# Substitutions in a minibinder against a UspA domain-containing protein

The target was a UspA domain-containing protein from Campylobacterales.

Target sequence: MNIGITGHRDIIVTKELKQDIEKLFIKLLFLKQEVVLLSPLADGADRFVANIYLDVFKDKAKLIVPMPFHKERYLEDFDIKFQKEFLEYIKIADEVFEVENIQECNYKSVGVYVADKSDILLALWDGTFNGKSGGTGDIVNYARSIGKEVVHILCKRTI

Starting minibinder: QLPPLSLKDFIHVMRLMAKVYGPGEFDDELKEMYKAYKERYERNGGAYEDIDDELREELEEFLQ

Predicted starting complex, target first:
Amino acid sequence: MNIGITGHRDIIVTKELKQDIEKLFIKLLFLKQEVVLLSPLADGADRFVANIYLDVFKDKAKLIVPMPFHKERYLEDFDIKFQKEFLEYIKIADEVFEVENIQECNYKSVGVYVADKSDILLALWDGTFNGKSGGTGDIVNYARSIGKEVVHILCKRTI
Amino acid sequence: QLPPLSLKDFIHVMRLMAKVYGPGEFDDELKEMYKAYKERYERNGGAYEDIDDELREELEEFLQ
């Protein structure tokens, strides 16, 4: 089973949000022979979910990192502290690769790739549509339009 | 088919559930999975005595 992640970069992390994701992954660990996480490892939701996934699944974890750019360019998206964190995650990832830019932008191309490869798309999303191509709402709409199961975890943003 | 989890992995998940769900929030589906896993483990020559005593007591408490 493939789990994709989409979500805001500026999420407010709460104990309740963490518990909601933990409960989901605990059930999947029981019900499925293999659970793969597809996460681009952007700041916020992508990494928050990846951290929980790795803690729950341990040696059963399989992490796939589709990137919007090659590694050196993608690192420029992150502050120096989060660059180091990203590099640690990709050392333990099972697959790391750049997605072909076939959509309106590189970020949408990754979001579409994740949705296409997922059986379930996990969305850490405030529920608002802001019209941005490749934003969380846009990817949720795409996933639903192609019949993917979307699990919406309501979260708030810092701004 | 048998679950993909070893007994050690299964105990790890049960500890996570105890932490996350709290007392009395244990899902009936998860209780049935535990019962099925234990029966299957024992049928396949597993020894329940190999489980840590503290964890075994915690798991039994959840099944009440």

All structures and outcomes here were computed, with no assay behind any of them.

Mutant 1. The model said that P4E, D9N, F10V and V13T together weakened the interface, and the starting sequence remained the working design. In the binder's first helix, D9 had formed a salt bridge with target K60, despite lying near the like-charged D59, and V13 had rested against target F30. P4 and F10 had made no consistent contact. The mutant could not be placed reliably. Removing a charge and making a greasy contact more polar may both have contributed.

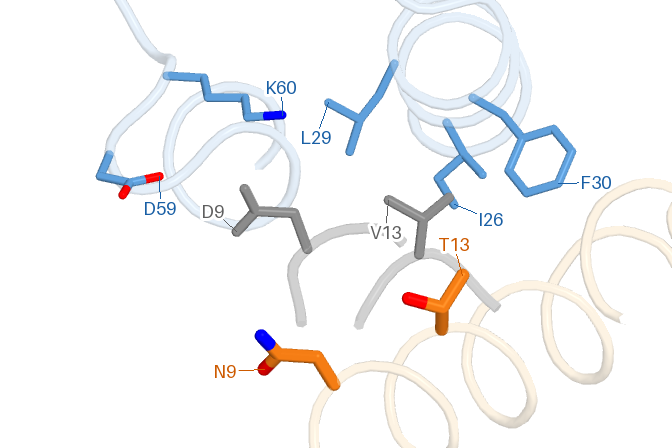
V13T and D9N near target I26, L29, F30, D59 and K60, with old side chains in gray, new ones in orange and target residues in blue. In every panel, a dashed line is a polar contact in that particular model; some don't hold up in repeat predictions, and the text doesn't count them.

Mutant 2. H12Y with E61S was expected to improve binding, and this mutant became the working design. H12, in the first helix, had leaned on target K58. Y12 instead lay against target L29 and hydrogen-bonded to the backbone of D55 and V56, as suits a ring tipped with a hydroxyl. Binder L5 also gained contact with target F30 and K32. Position 61, in the third helix, stayed off the interface, making tyrosine the likelier cause, though it was not tested alone.

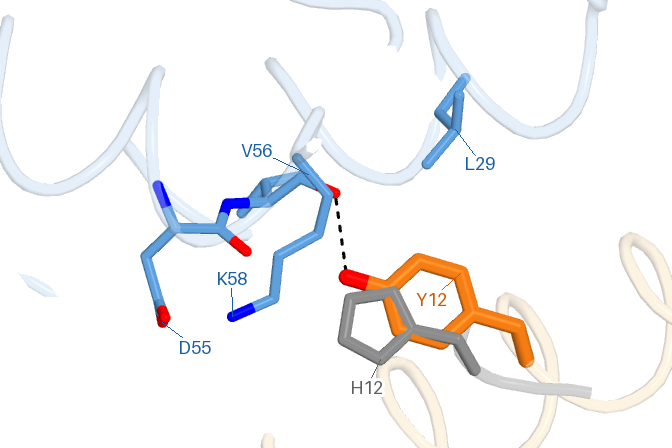
H12Y beside target L29, D55, V56 and K58.

Mutant 3. With L16P and E29R, the predicted interaction lost a great deal of strength against the working design, and both were discarded. Binder L16 had covered target I26, while E29, in the second helix, had paired with target K27. No dependable bound structure emerged. Proline tends to break a helix, and arginine would have set a positive charge against a lysine, so either could have done the damage.

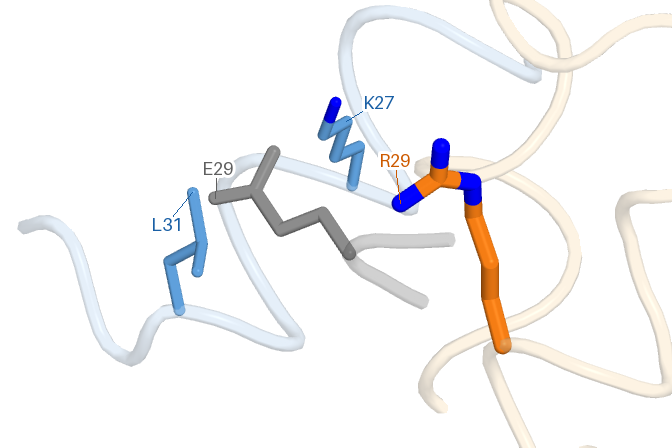
E29R near target K27 and L31, with the mutant laid onto the earlier design's pose.

Mutant 4. In the D27K mutant, the modelled bond with the target was weaker than in the working design, so the aspartate stayed. This second-helix residue had made a salt bridge with target K27, and the lysine found no partner. Binder E25 and E29 also lost their bridges to target K23 and K27, and binder L30 left that same K27. The charge reversal probably unsettled the whole acidic stretch facing these lysines.

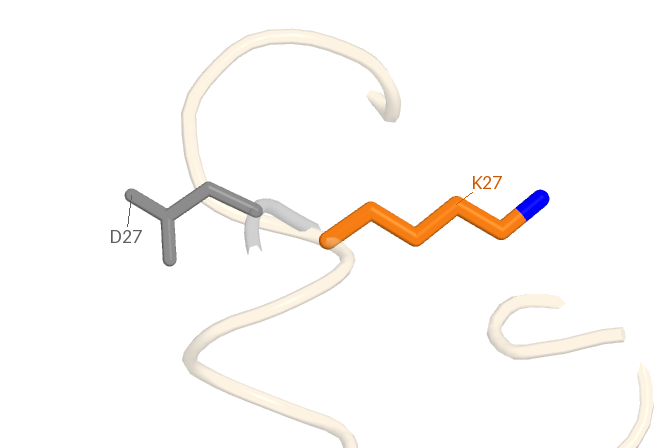
D27K, with the old binder laid onto the new pose and no target residue close enough to draw.

Mutant 5. Under L2F, P3E, P4I and E29F, predicted binding was impaired, and the set was dropped. The binder's N-terminal loop had only brushed the target. Now F2 made no lasting contact, but E3 formed a salt bridge with target K32 and I4 made a backbone hydrogen bond to it. Meanwhile, binder positions 27, 29 and 30 all lost hold of target K27. The gains at the loop apparently did not offset the losses along the second helix.

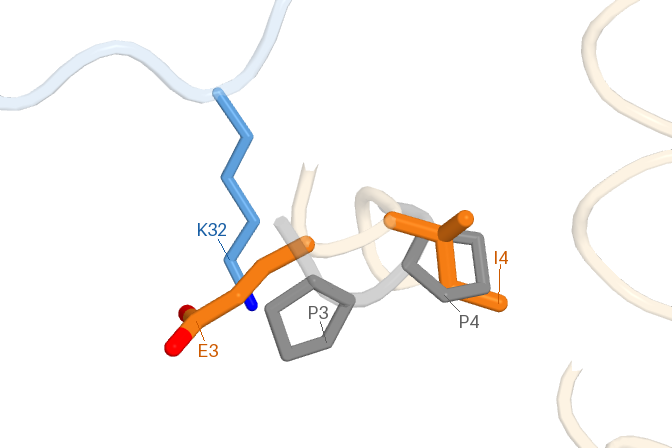
P3E and P4I beside target K32.

Mutant 6. The computed affinity of the mutant carrying Y12G and Y37W came out far behind the working design, which was left unchanged. Binder Y12 had supplied its ring contact and backbone hydrogen bonds, and Y37, in the second helix, had touched target F30. The mutant's placement was too uncertain to read contacts from. Glycine removes the entire side chain and favors helices poorly, so it was a stronger suspect than the exchange of one aromatic for another.

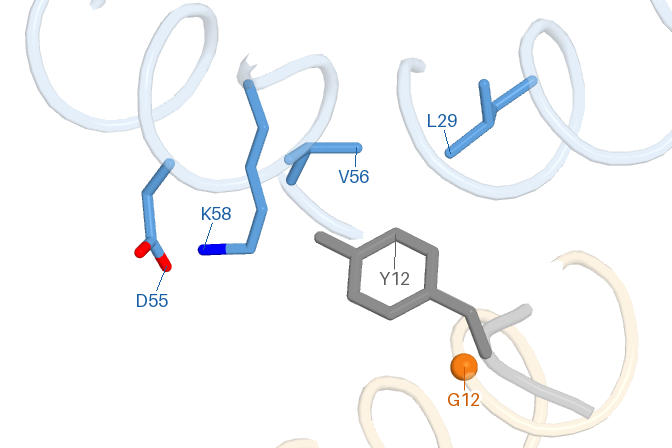
Y12G near target L29, D55, V56 and K58.

Mutant 7. According to the model, G24K and D53K strengthened the interface, and both entered the working design. Neither position, in the second and third helices respectively, held the target before or after. Elsewhere, binder A36 reached target F30, binder R40 hydrogen-bonded to the backbone of target L31, and binder V20 made a backbone hydrogen bond to target Q19. Binder M17 lost its contacts, and D27 its salt bridge, which was evidently dispensable here. Any benefit seemed indirect, and the contacts did not reveal its cause.

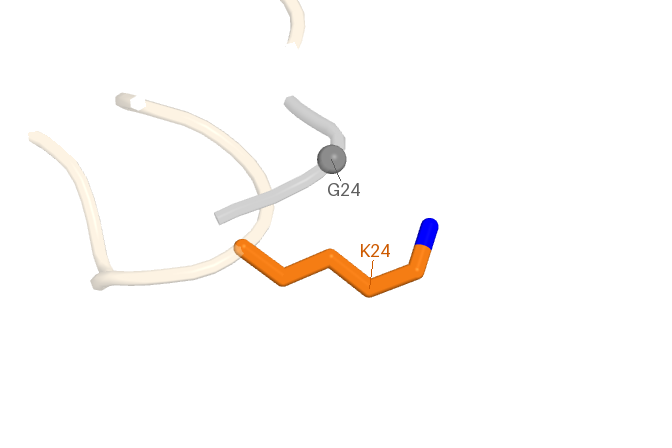
G24K, with no target residue close enough to draw.

Mutant 8. A36I, Y37W, L55Y and L59I were together expected to improve binding, and all were carried forward. Binder positions 36 and 37 still met target F30, now with larger hydrophobic side chains that could plausibly cover more of its ring. Binder Y12 gained side-chain contact with target V56, while positions 55 and 59, in the third helix, remained off the interface. No single substitution could be credited, but the tolerance of W37 pointed further toward glycine as the problem in mutant 6.

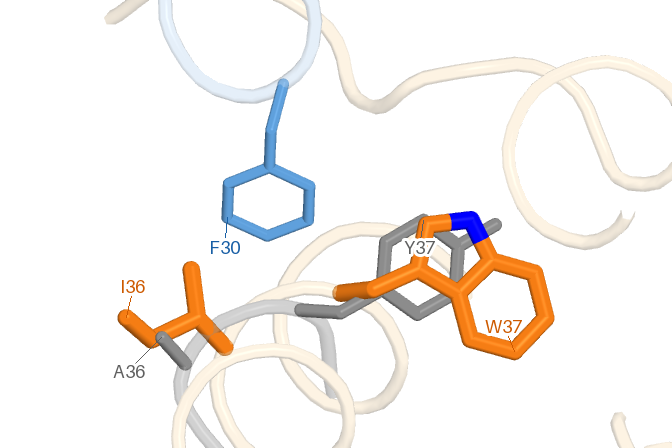
A36I and Y37W beside target F30.

Mutant 9. The modelled interaction made by the mutant with L5Y and Y12F lost much of the working design's strength, and neither was kept. Binder Y5 lay against target F30, as the leucine had. F12 still touched target L29 and reached K58, but it left V56 and, lacking a hydroxyl, could not hydrogen-bond to the backbone of D55 and V56. This suggested that a ring alone was insufficient at position 12, although L5Y may have shared the blame.

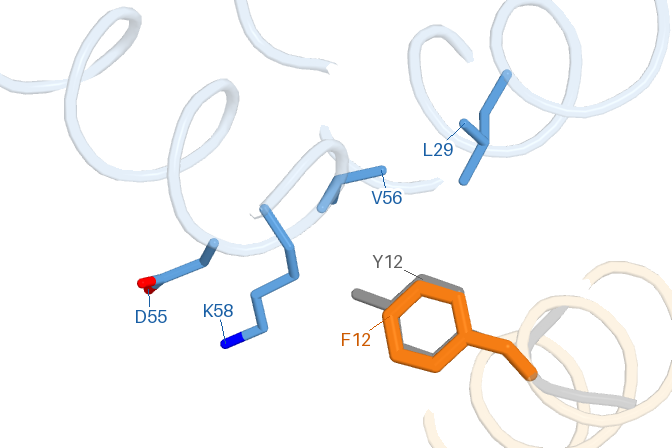
Y12F beside target L29, D55, V56 and K58.

Mutant 10. In the V20Q mutant, the predicted bond with the target was weaker, and the working design kept its valine. Near the end of the first helix, V20 had nestled among target Q19, E22, K23 and I26. Glutamine touched E22 and made a backbone hydrogen bond to Q19, but lost K23 and I26. A compact nonpolar side chain probably fitted better against the isoleucine and the carbon stems of its polar neighbors.

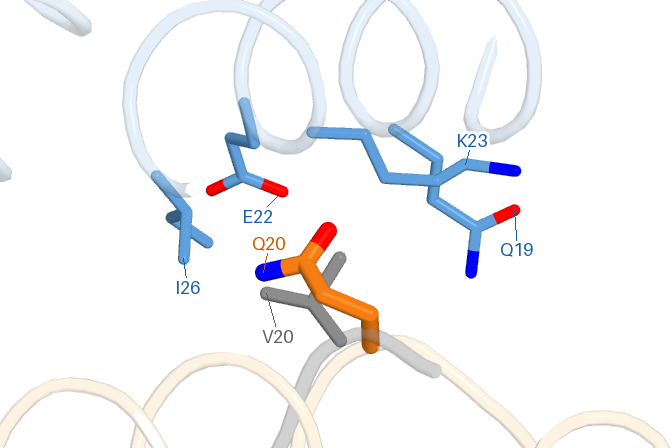
V20Q beside target Q19, E22, K23 and I26.

Mutant 11. Computed binding was severely impaired under L2Y, L5Q, V13I and E25R, and none was retained. Binder position 2 moved from target K32 to L31. Q5 kept contact with target F30 and added a hydrogen bond to its backbone, while I13 reached F30 as well as target L29. The conspicuous loss was the salt bridge from binder E25 to target K23, which arginine could not make. That charge reversal was a plausible cause, though not an isolated one.

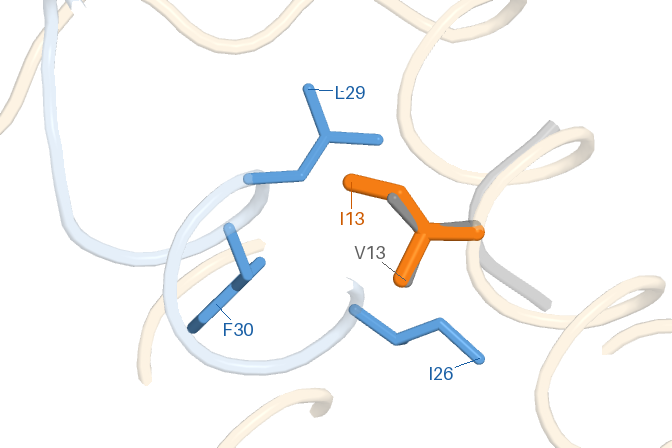
V13I beside target I26, L29 and F30.

Mutant 12. The predicted affinity of E25Q came out behind that of the working design, so the glutamate stayed. Glutamine is similar in size but uncharged, and it did not maintain contact with target K23. Binder M33 also slipped off target K27. New contacts from binder M17 to target I26 and from binder V20 to target Q19 did not compensate. This single substitution suggested that the negative charge itself mattered.

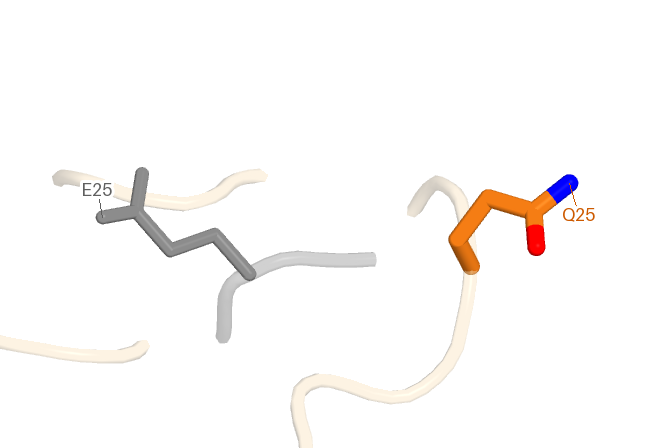
E25Q, with the old binder laid onto the new pose and no target residue close enough to draw.

Mutant 13. The model said that Y21F with E29M weakened the interface, and the pair was set aside. In the loop after the first helix, binder Y21 had touched target K23, and F21 extended this to I26 and K27. M29 rested on target K27, which the glutamate had only grazed, while binder M33 lost it. These broader contacts did not explain the result, though removing an acid near a lysine may have played a part.

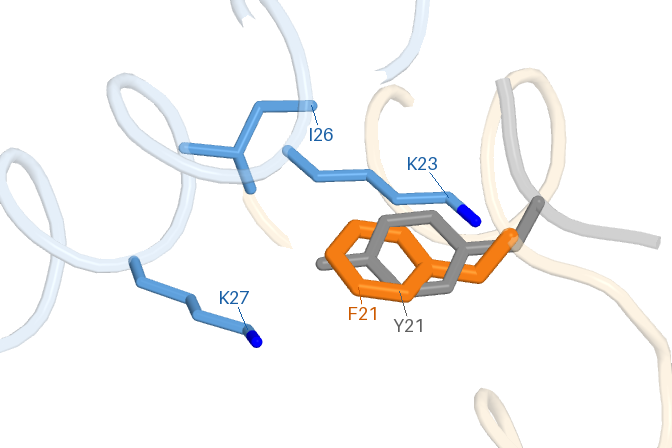
Y21F beside target K23, I26 and K27.

Mutant 14. L2T with K31R was expected to leave binding about as it was, and the working design did not change. Binder L2 had lain against target K32, whereas threonine only skimmed target L31 and Q33. Binder position 31, in the second helix, kept its positive charge and stayed clear of the target. The contact at the tip of the N-terminal loop therefore seemed to contribute little.

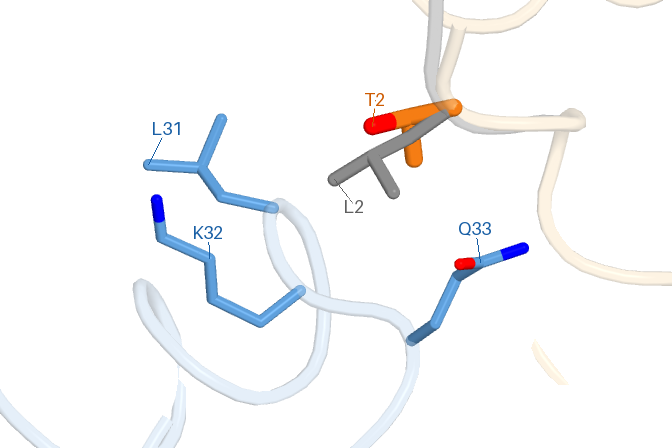
L2T near target L31, K32 and Q33.

Mutant 15. The computed interaction made by E25S lost strength against the working design, and serine was not adopted. Short and neutral, it could not replace the salt bridge to target K23. The neighboring contacts shifted just as they had with glutamine, reinforcing the inference that polarity without charge was not enough.

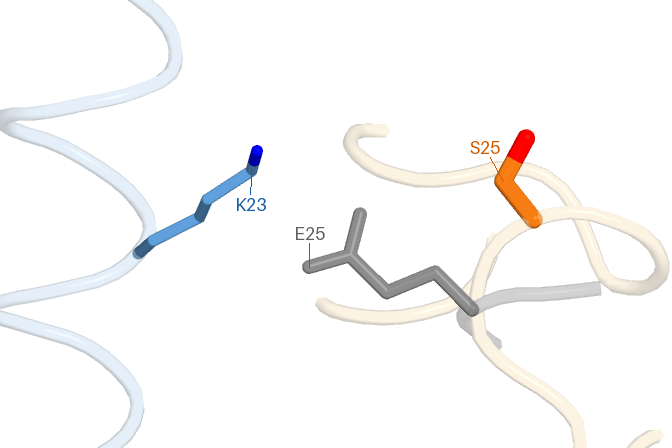
E25S near target K23.

Mutant 16. In the E25Y mutant, the modelled bond with the target was much weaker, and the glutamate was again retained. Tyrosine gave up the bridge to target K23 without settling against the target itself. Binder V20 also lost target I26, a contact that had survived with glutamine and serine. The bulky ring may have disturbed the neighboring fit on top of removing the charge.

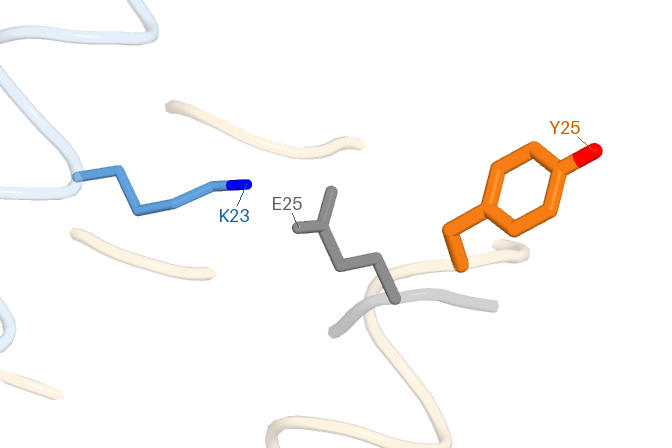
E25Y near target K23.

Mutant 17. Predicted binding was improved under F10L, which joined the working design. Binder F10, in the first helix, had by this stage been resting against target F30, and leucine made only glancing contact with it. Binder R40, however, regained its hydrogen bond to the backbone of target L31. The smaller side chain may have let the second helix settle more favorably, although the contacts did not establish this.

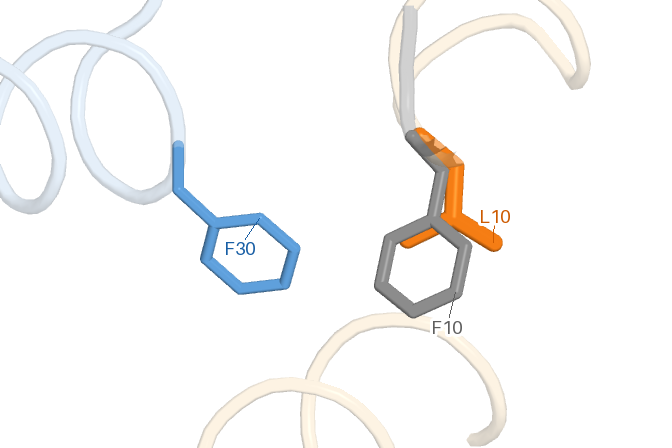
F10L near target F30.

The best design overall was mutant 17, which carried F10L, H12Y, G24K, A36I, Y37W, D53K, L55Y, L59I and E61S. It was predicted to bind far better than the starting minibinder, and its interface was modelled with confidence.

Final minibinder: QLPPLSLKDLIYVMRLMAKVYGPKEFDDELKEMYKIWKERYERNGGAYEDIDKEYREEIESFLQ

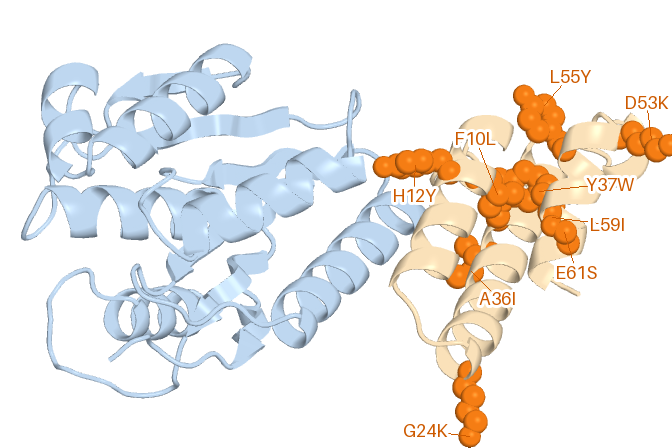
The whole final complex, with the target in pale blue, the binder in pale orange and side chains that differ from the start as orange spheres.

The predictions favored a hydrophobic center with polar anchors around it. Target F30 was surrounded by binder L5, V13, M33, I36 and W37, and target I26 by binder L16, M17 and V20. These positions suited nonpolar side chains, with compact valine preferred to glutamine at 20. More bulk was not always helpful, since leucine outperformed phenylalanine at 10. At binder position 12, the predictions favored tyrosine, with its ring against target L29 and V56 and its hydroxyl available to the backbone of D55 and V56. Binder R40 provided another anchor on the backbone of target L31.

The target's lysines called for acids on the binder: E25 opposite K23, E29 opposite K27 and D9 opposite K60. The case was clearest for E25, where every replacement tried was predicted to weaken binding. The predictions argued against neutralizing that glutamate, putting positive charges at binder positions 25, 27 or 29, or trading these salt bridges for contacts at the N-terminal loop. With less certainty, because the substitutions came in pairs, they also argued against removing the hydroxyl at position 12 or placing glycine or proline in the binding face of the first helix.